# A Nanobody Against a Helical Face: Reading an Interface Residue by Residue

## The starting design and how it sits

The target is the Sigma-54 factor interaction domain-containing protein from Escherichia coli, possibly a single domain of it. The binder is a nanobody, a one-domain antibody fragment that makes contact through three loops (CDR1, CDR2 and CDR3) and some of its framework. Residues are numbered sequentially along each chain.

Target sequence: MVSLNIPPLRQRREDIPELFYWFASQAAQKYNRPLPDISPMLLAWLQSQSWPGNVRELKHNAERFVLGLLTHHQPVPMTQQEESGLTACIDAFEKKLIEDMLRQTEGQVSLTARLLQLPRKTLYDKLNKHQIQPQVYRPESSS

Starting nanobody: QVQLQESGGGLVQAGGSLRLSCAASGNISSRDIMGWYRQAPGKEREFVAAILRSGSGVYADSVKGRFTISRDNAKNTVYLQMNSLKPEDTAVYYCASDYPKYWGQGTQVTVSS

The two are predicted to dock like this:
Amino acid sequence: MVSLNIPPLRQRREDIPELFYWFASQAAQKYNRPLPDISPMLLAWLQSQSWPGNVRELKHNAERFVLGLLTHHQPVPMTQQEESGLTACIDAFEKKLIEDMLRQTEGQVSLTARLLQLPRKTLYDKLNKHQIQPQVYRPESSS
Amino acid sequence: QVQLQESGGGLVQAGGSLRLSCAASGNISSRDIMGWYRQAPGKEREFVAAILRSGSGVYADSVKGRFTISRDNAKNTVYLQMNSLKPEDTAVYYCASDYPKYWGQGTQVTVSS
């Protein structure tokens, strides 16, 4: 079964920083964005991962890094290693932005809509789309 | 400035082989990472293979086991040996150098059934 296979990234960890930089540079050009600084902590994290998706997974992480979707040293685990295209990235960013604003407004939808400069109906449509429940962010009224 | 010139493309039957070459000239380090991308009609340009500064090759899943990248540092030339070609490999193949800032003009590879 296993004979002359190209080794997985976890067996060639010294190649990971160079390849990540290659993919991040390509992504920066593709999306017309500056290449963010690659911190030593990010490099250490990259080299510590198992990379079950190998080169494809590394490329996706580099794209997320350039798009600002890799904001902490531990990206959200992708239990489904599928779709990482532009639409998925934009939807994830939209969801996060709405959730952050709801957190700041303590679940007040009218205020959230005003701050996001959206009509209230549009915000409700997006809450339904992303399955966000504003009441989760409200202080408990019975306590 | 770096100039990249691809060669070796052409028409080949499925199951056949081709060897692409990319000669680099200008202000280029022999240790720069170089690679191949391809673009089929109506699709985005996609990564195929790269050769790292160490000389190690990295491949997209779709070409693993069929394609081999290599480098001749004395000639500043990178090769892509393409075996067991499939119609799905039909595309314009582009050579790229470090930070894929520099791109070649592309060479057409057509795999007929």

All structures here are computed models, and the effects of the edits were likewise derived from interface scores on a computer, not from experiments.

In the starting model, the nanobody lies mainly against target helices. Target Trp22 is a hub, touched by binder Ile33 (CDR1), Tyr37 (framework), and Ala96 and Pro100 (CDR3). Binder Tyr99 packs against target Tyr21. From CDR2, Leu52 rests on target Asp15 and Glu18, while Arg53 forms a salt bridge, a pairing of opposite charges, with Glu18. Framework residue Glu44 pairs similarly with target Lys30. This design serves as the baseline for the first step.

## The CDR3 tip and the CDR2 loop

The first step is Y99N, in CDR3. It is predicted to impair binding. Tyr99 packs against target Tyr21, whereas the model cannot place Asn99 reliably, so its new contacts are unknown. A likely reason is that asparagine is small and polar, with no aromatic ring to offer Tyr21. The baseline stays as it was.

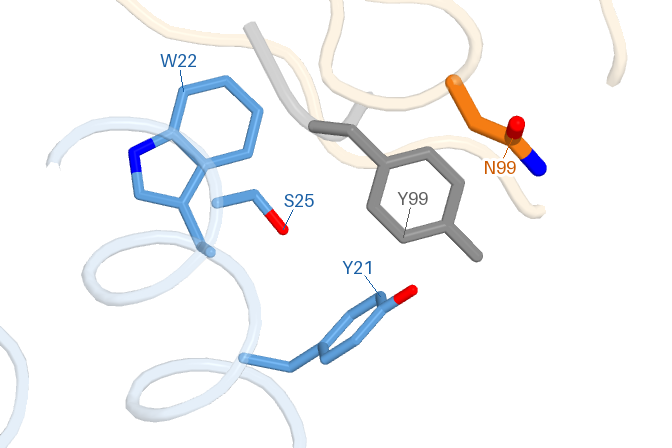
Close-up of Y99N laid onto the earlier design's pose, with the old side chain in gray, the new one in orange, and target Tyr21, Trp22 and Ser25 in blue. In every panel, a dashed line is a polar contact in that particular model; the text follows the consensus of the predictions, so the two can differ.

Introduce G57P, in CDR2, and what you get is a predicted improvement in binding. The backbone of residue 57 hydrogen-bonds to target Arg12 both before and after, and framework Trp103, elsewhere in the binder, gains packing on target Gln26. Proline is less flexible than glycine and may steady the loop, though the contacts do not prove it. G57P joins the baseline.

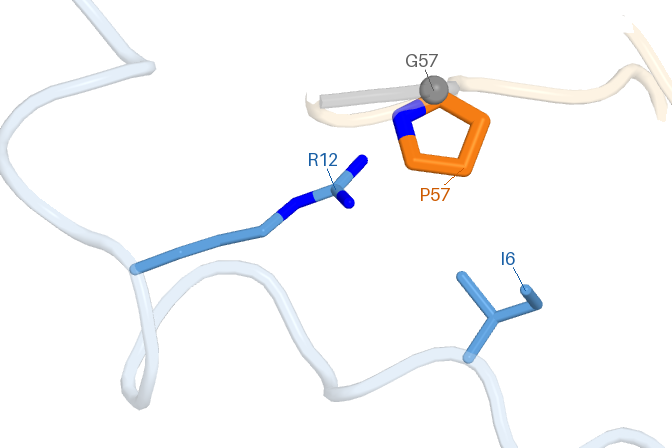
Close-up of G57P, with target Ile6 and Arg12.

The next step is R53L, also in CDR2. The predicted affinity of this variant, set against the baseline, comes out far behind. Arg53 packs on target Glu18 and hydrogen-bonds to it through its backbone; the starting model also shows their salt bridge. Leu53 has no dependable modelled position. The probable reason is charge: leucine cannot pair with an acidic residue. Arginine remains.

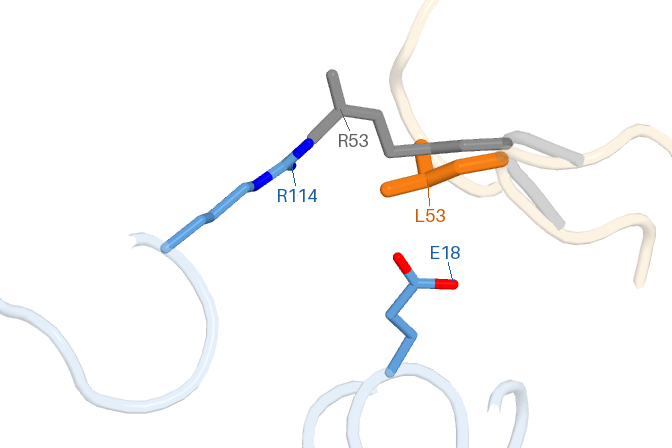
Close-up of R53L, with target Glu18 and Arg114.

## The CDR1 side of Trp22

G35L replaces a CDR1 glycine that makes only slight contact with target Trp22. Per the model, binding after G35L, relative to the baseline, moves sharply downward. The new side chain cannot be positioned with confidence, but size offers a plausible reason: leucine brings bulk to a spot where glycine has no side chain at all. The glycine is kept.

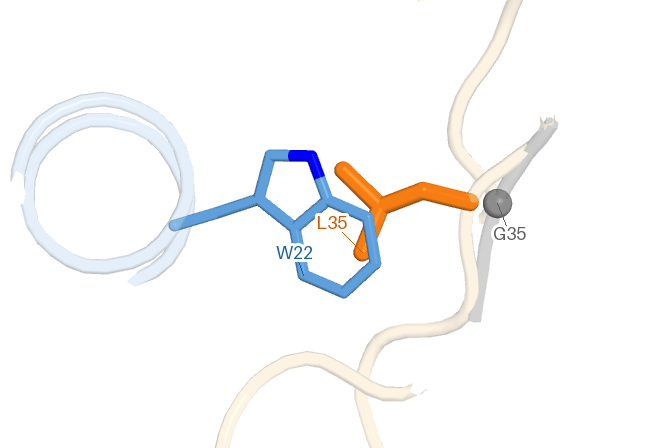
Close-up of G35L laid onto the earlier design's pose, with target Trp22.

The following step pairs I33W in CDR1 with S54K in CDR2. Scored the double variant; predicted verdict, strongly detrimental. Ile33 packs on target Glu18 and Trp22, while Ser54 only grazes Asp15. Neither replacement is placed reliably. Tryptophan's extra bulk may be hard to fit, but the two effects cannot be separated. Lysine's charge should, if anything, suit Asp15, so simple attraction does not explain the result. Neither edit is carried forward.

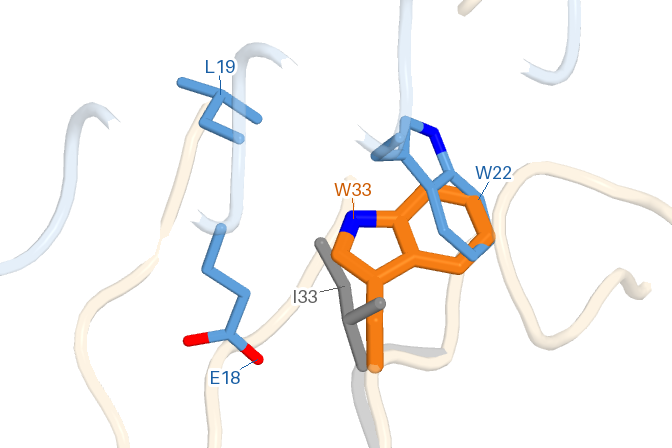
Close-up of I33W laid onto the earlier design's pose, with target Glu18, Leu19 and Trp22.

## From Tyr21 to Asp15

Y99P returns to the CDR3 tip, and it is predicted to improve binding. Tyr99 packs on target Tyr21 and hydrogen-bonds to Ser25 through its backbone. Pro99 still packs on Tyr21 and adds packing on Ser25, but that hydrogen bond disappears, as does Trp103's packing on Gln26. The contact changes are mixed and do not clearly explain the predicted gain; perhaps this spot favors a side chain without a polar group. The baseline now carries G57P and Y99P.

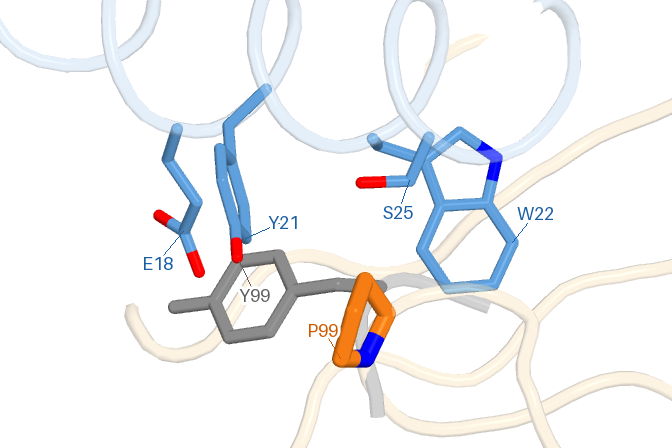
Close-up of Y99P, with target Glu18, Tyr21, Trp22 and Ser25.

Introduce L52N together with Y59F, both in CDR2, and what you get is a large predicted decline in binding. Leu52 packs on target Asp15 and Glu18, and Tyr59 on Ile6; neither new residue has a trustworthy position. Asparagine gives up leucine's apolar surface, whereas phenylalanine keeps tyrosine's ring and drops only the hydroxyl. That makes L52N the likelier culprit, but the pair does not settle it. Both edits are dropped.

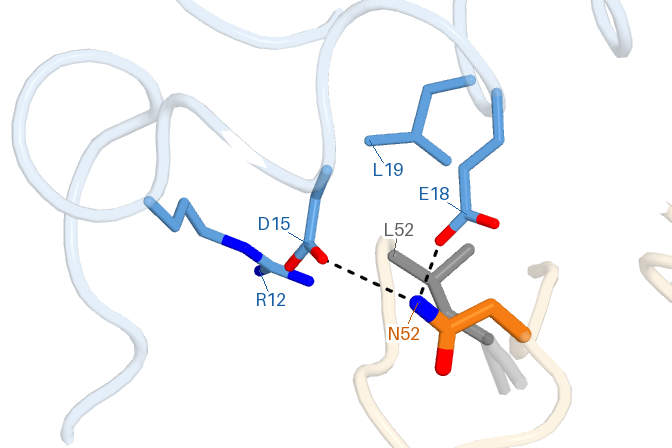
Close-up of L52N, with target Arg12, Asp15, Glu18 and Leu19.

## CDR3 and CDR2 around Trp22 and Gln26

Next comes P100H, in CDR3. The predicted affinity of this variant, set against the baseline, comes out about even. Pro100 packs on target Trp22, Ser25 and Gln26, and its backbone hydrogen-bonds to Gln29. His100 keeps that backbone bond and the packing on Trp22 and Gln26, while its side chain adds hydrogen bonds to Ser25 and to the backbone of Trp22. The new polar contacts may be offset by the cost of burying a polar ring. The baseline keeps its proline.

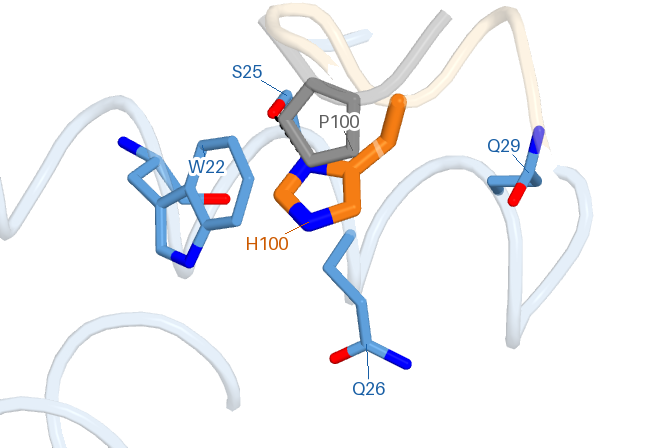
Close-up of P100H, with target Trp22, Ser25, Gln26 and Gln29.

A96D and P100I change two CDR3 residues at once. Per the model, binding after this pair of edits, relative to the baseline, moves far downward. Ala96 packs on target Trp22, and Pro100 has the contacts just described; neither replacement can be placed confidently. Aspartate's charge is a poor match for an aromatic surface, which may contribute, but the share owed to each edit is unknown. The baseline is unchanged.

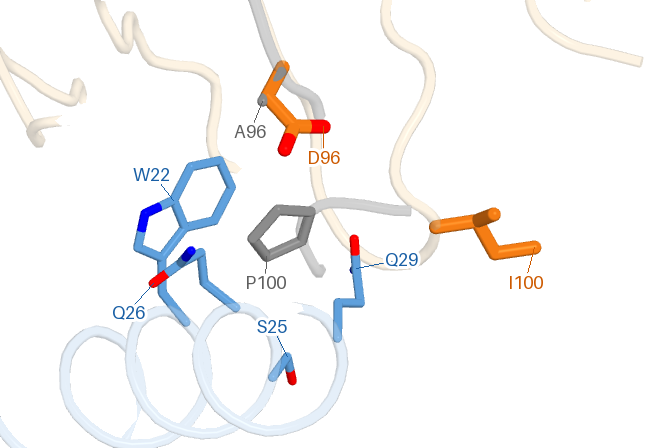
Close-up of P100I and A96D laid onto the earlier design's pose, with target Trp22, Ser25, Gln26 and Gln29.

S54H in CDR2 is combined with D98M in CDR3. Scored the double variant; predicted verdict, heavily detrimental. The original residues are peripheral: Ser54 is close to target Asp15 and Asp98 to Trp22, each with minimal contact. The new side chains lack a reliable pose. The contacts do not explain so large a drop, nor show which edit causes it. Both are discarded.

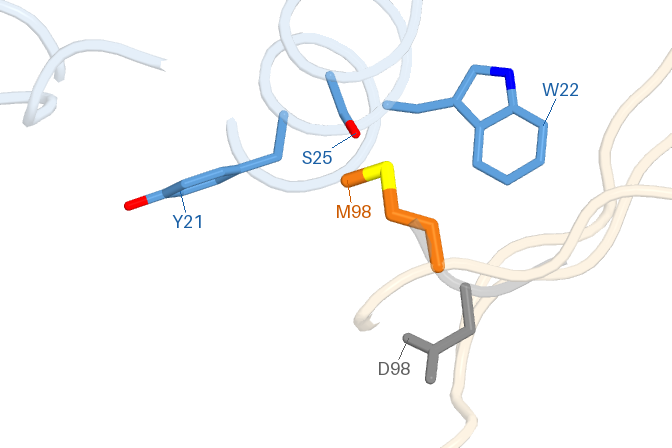
Close-up of D98M, with target Tyr21, Trp22 and Ser25.

L52K changes position 52 by itself, and it is predicted to impair binding severely. Leu52 packs on target Asp15 and Glu18, and Lys52 has no dependable position. Lysine could in principle attract these acids, yet the predicted loss is large. The likely inference is that leucine's apolar surface matters more here than an added charge. Leucine is retained.

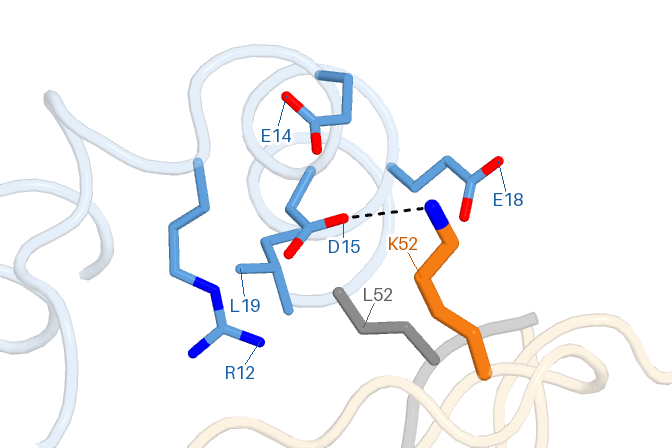
Close-up of L52K, with target Arg12, Glu14, Asp15, Glu18 and Leu19.

Introduce P100L and what you get is a predicted decline in binding. Leu100 keeps only the packing on target Ser25, losing proline's packing on Trp22 and Gln26 and the backbone hydrogen bond to Gln29. Those lost contacts probably account for the decline: being apolar is not enough at this position. The edit is not kept.

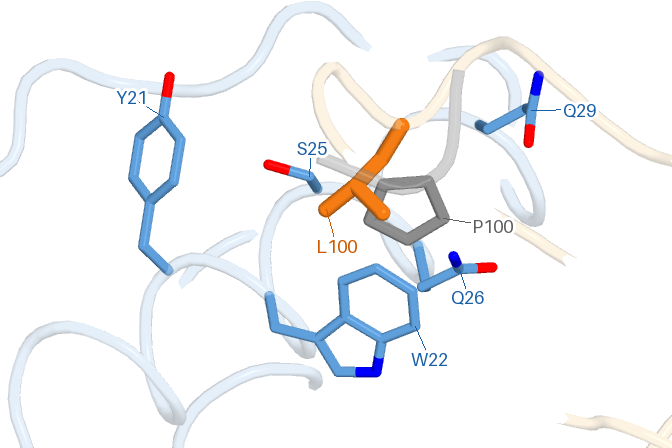
Close-up of P100L, with target Tyr21, Trp22, Ser25, Gln26 and Gln29.

P100H now reappears alongside A50V, in CDR2. The predicted affinity of the double variant, set against the baseline, comes out ahead. Ala50 has no steady contact with the target; Val50 packs on Trp22. His100 packs on Trp22, Ser25 and Gln26, its side chain hydrogen-bonds to the backbones of Trp22 and Gln26, and its own backbone still bonds to Gln29. Since P100H alone came out about even, the predicted gain probably depends on A50V and its added apolar surface, alone or in concert with histidine. Both edits join G57P and Y99P in the baseline.

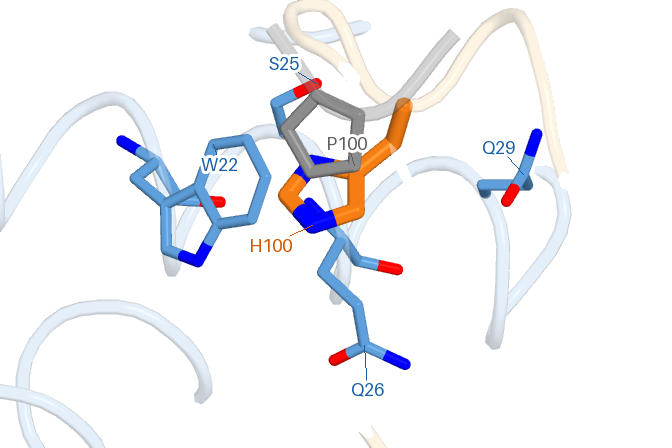
Close-up of P100H, with target Trp22, Ser25, Gln26 and Gln29.

## CDR1 and CDR3 beside Trp22 and Tyr21

G35R revisits the CDR1 glycine near target Trp22. Per the model, binding after G35R, relative to the baseline, moves sharply downward. Arg35 cannot be placed with confidence. As with leucine, added bulk is the simplest explanation, and arginine brings a charge as well. Glycine stays.

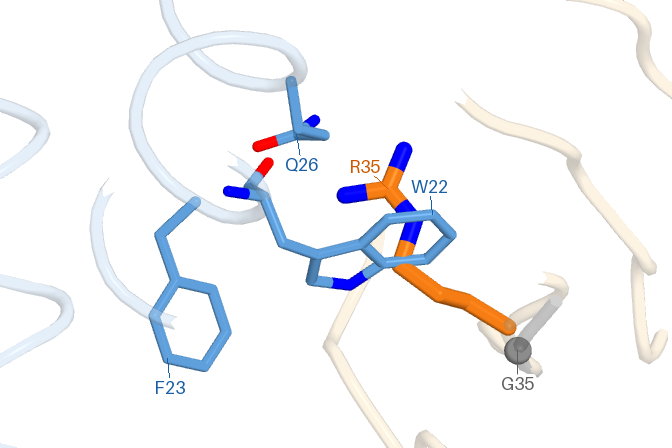
Close-up of G35R laid onto the earlier design's pose, with target Trp22, Phe23 and Gln26.

I33P is another CDR1 edit. Scored the variant; predicted verdict, more or less inconsequential. Ile33 packs on target Glu18 and Trp22, and Pro33 does the same. Both side chains are apolar and modest in size, which may be why the exchange costs little. With no clear advantage, it is not adopted.

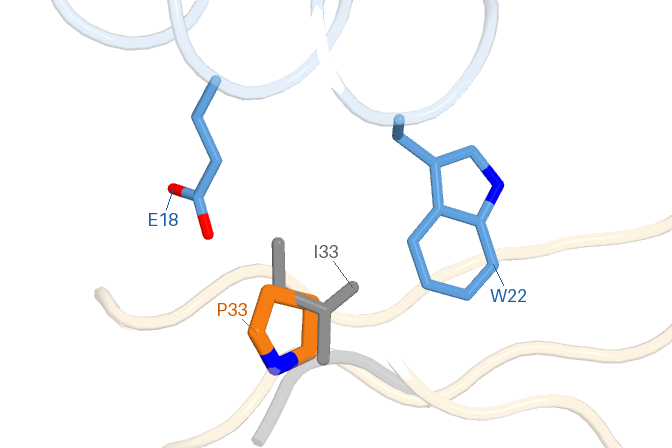
Close-up of I33P, with target Glu18 and Trp22.

D98E, in CDR3, is predicted to make little difference to binding. Asp98 hardly meets target Trp22, while the longer Glu98 packs on both Tyr21 and Trp22. The charge is unchanged, and the extra contact brings no clear predicted benefit. Aspartate remains.

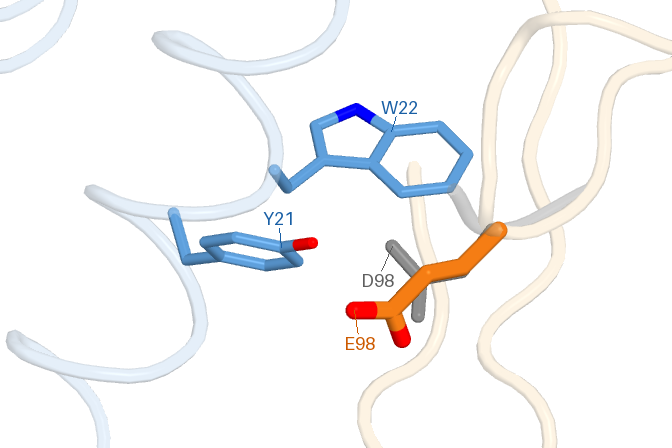
Close-up of D98E, with target Tyr21 and Trp22.

Introduce P99F, at the CDR3 tip, and what you get is a predicted improvement in binding. In the current baseline, Pro99 contributes a backbone hydrogen bond to target Ser25. Phe99 keeps it and packs on Glu18, Tyr21 and Trp22. The likely reason is its large, apolar aromatic surface, well matched to two aromatic neighbors. The edit is accepted.

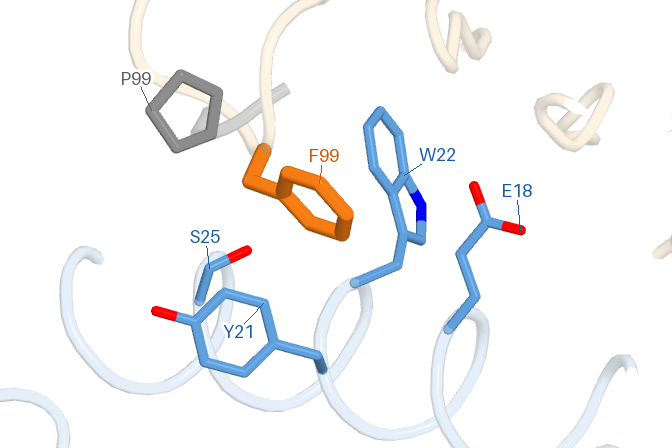
Close-up of P99F, with target Glu18, Tyr21, Trp22 and Ser25.

## The assembled interface

The overall best design carries A50V, G57P, Y99F and P100H relative to the start. It is predicted to bind far better than the starting design, though confidence in its modelled interface is only moderate.

Final nanobody: QVQLQESGGGLVQAGGSLRLSCAASGNISSRDIMGWYRQAPGKEREFVAVILRSGSPVYADSVKGRFTISRDNAKNTVYLQMNSLKPEDTAVYYCASDFHKYWGQGTQVTVSS

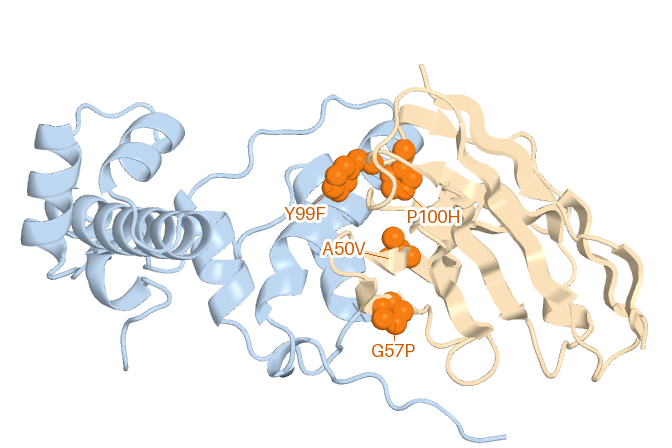
The whole final complex, with the target in pale blue, the binder in pale orange, and the side chains that differ from the start as orange spheres.

## What this target wants from a binder

The predictions favor an apolar cluster around target Trp22 and Tyr21. Position 99 does best with phenylalanine, and asparagine is best avoided there. Position 50 appears to suit valine, although that edit was never tested alone. Position 33 accepts isoleucine or proline; tryptophan is doubtful, having been tried only in a pair. Position 35 should stay glycine, since both larger residues are predicted to be very costly.

Along the target's acidic stretch, position 52 calls for leucine rather than lysine, and probably rather than asparagine. Position 53 calls for arginine, which can pair with Glu18. Proline is favored at position 57, where the backbone contact with Arg12 persists.

Position 100 should hold its contacts with Trp22, Gln26 and Gln29: proline and histidine do so, but leucine does not. Position 98 tolerates either acid. Changes at 54 and 96 call for caution, because they appear only in losing pairs whose effects cannot be divided. The broader lesson is to match apolar surface to the aromatic hub, keep the charge that faces Glu18, and avoid bulk where glycine fits.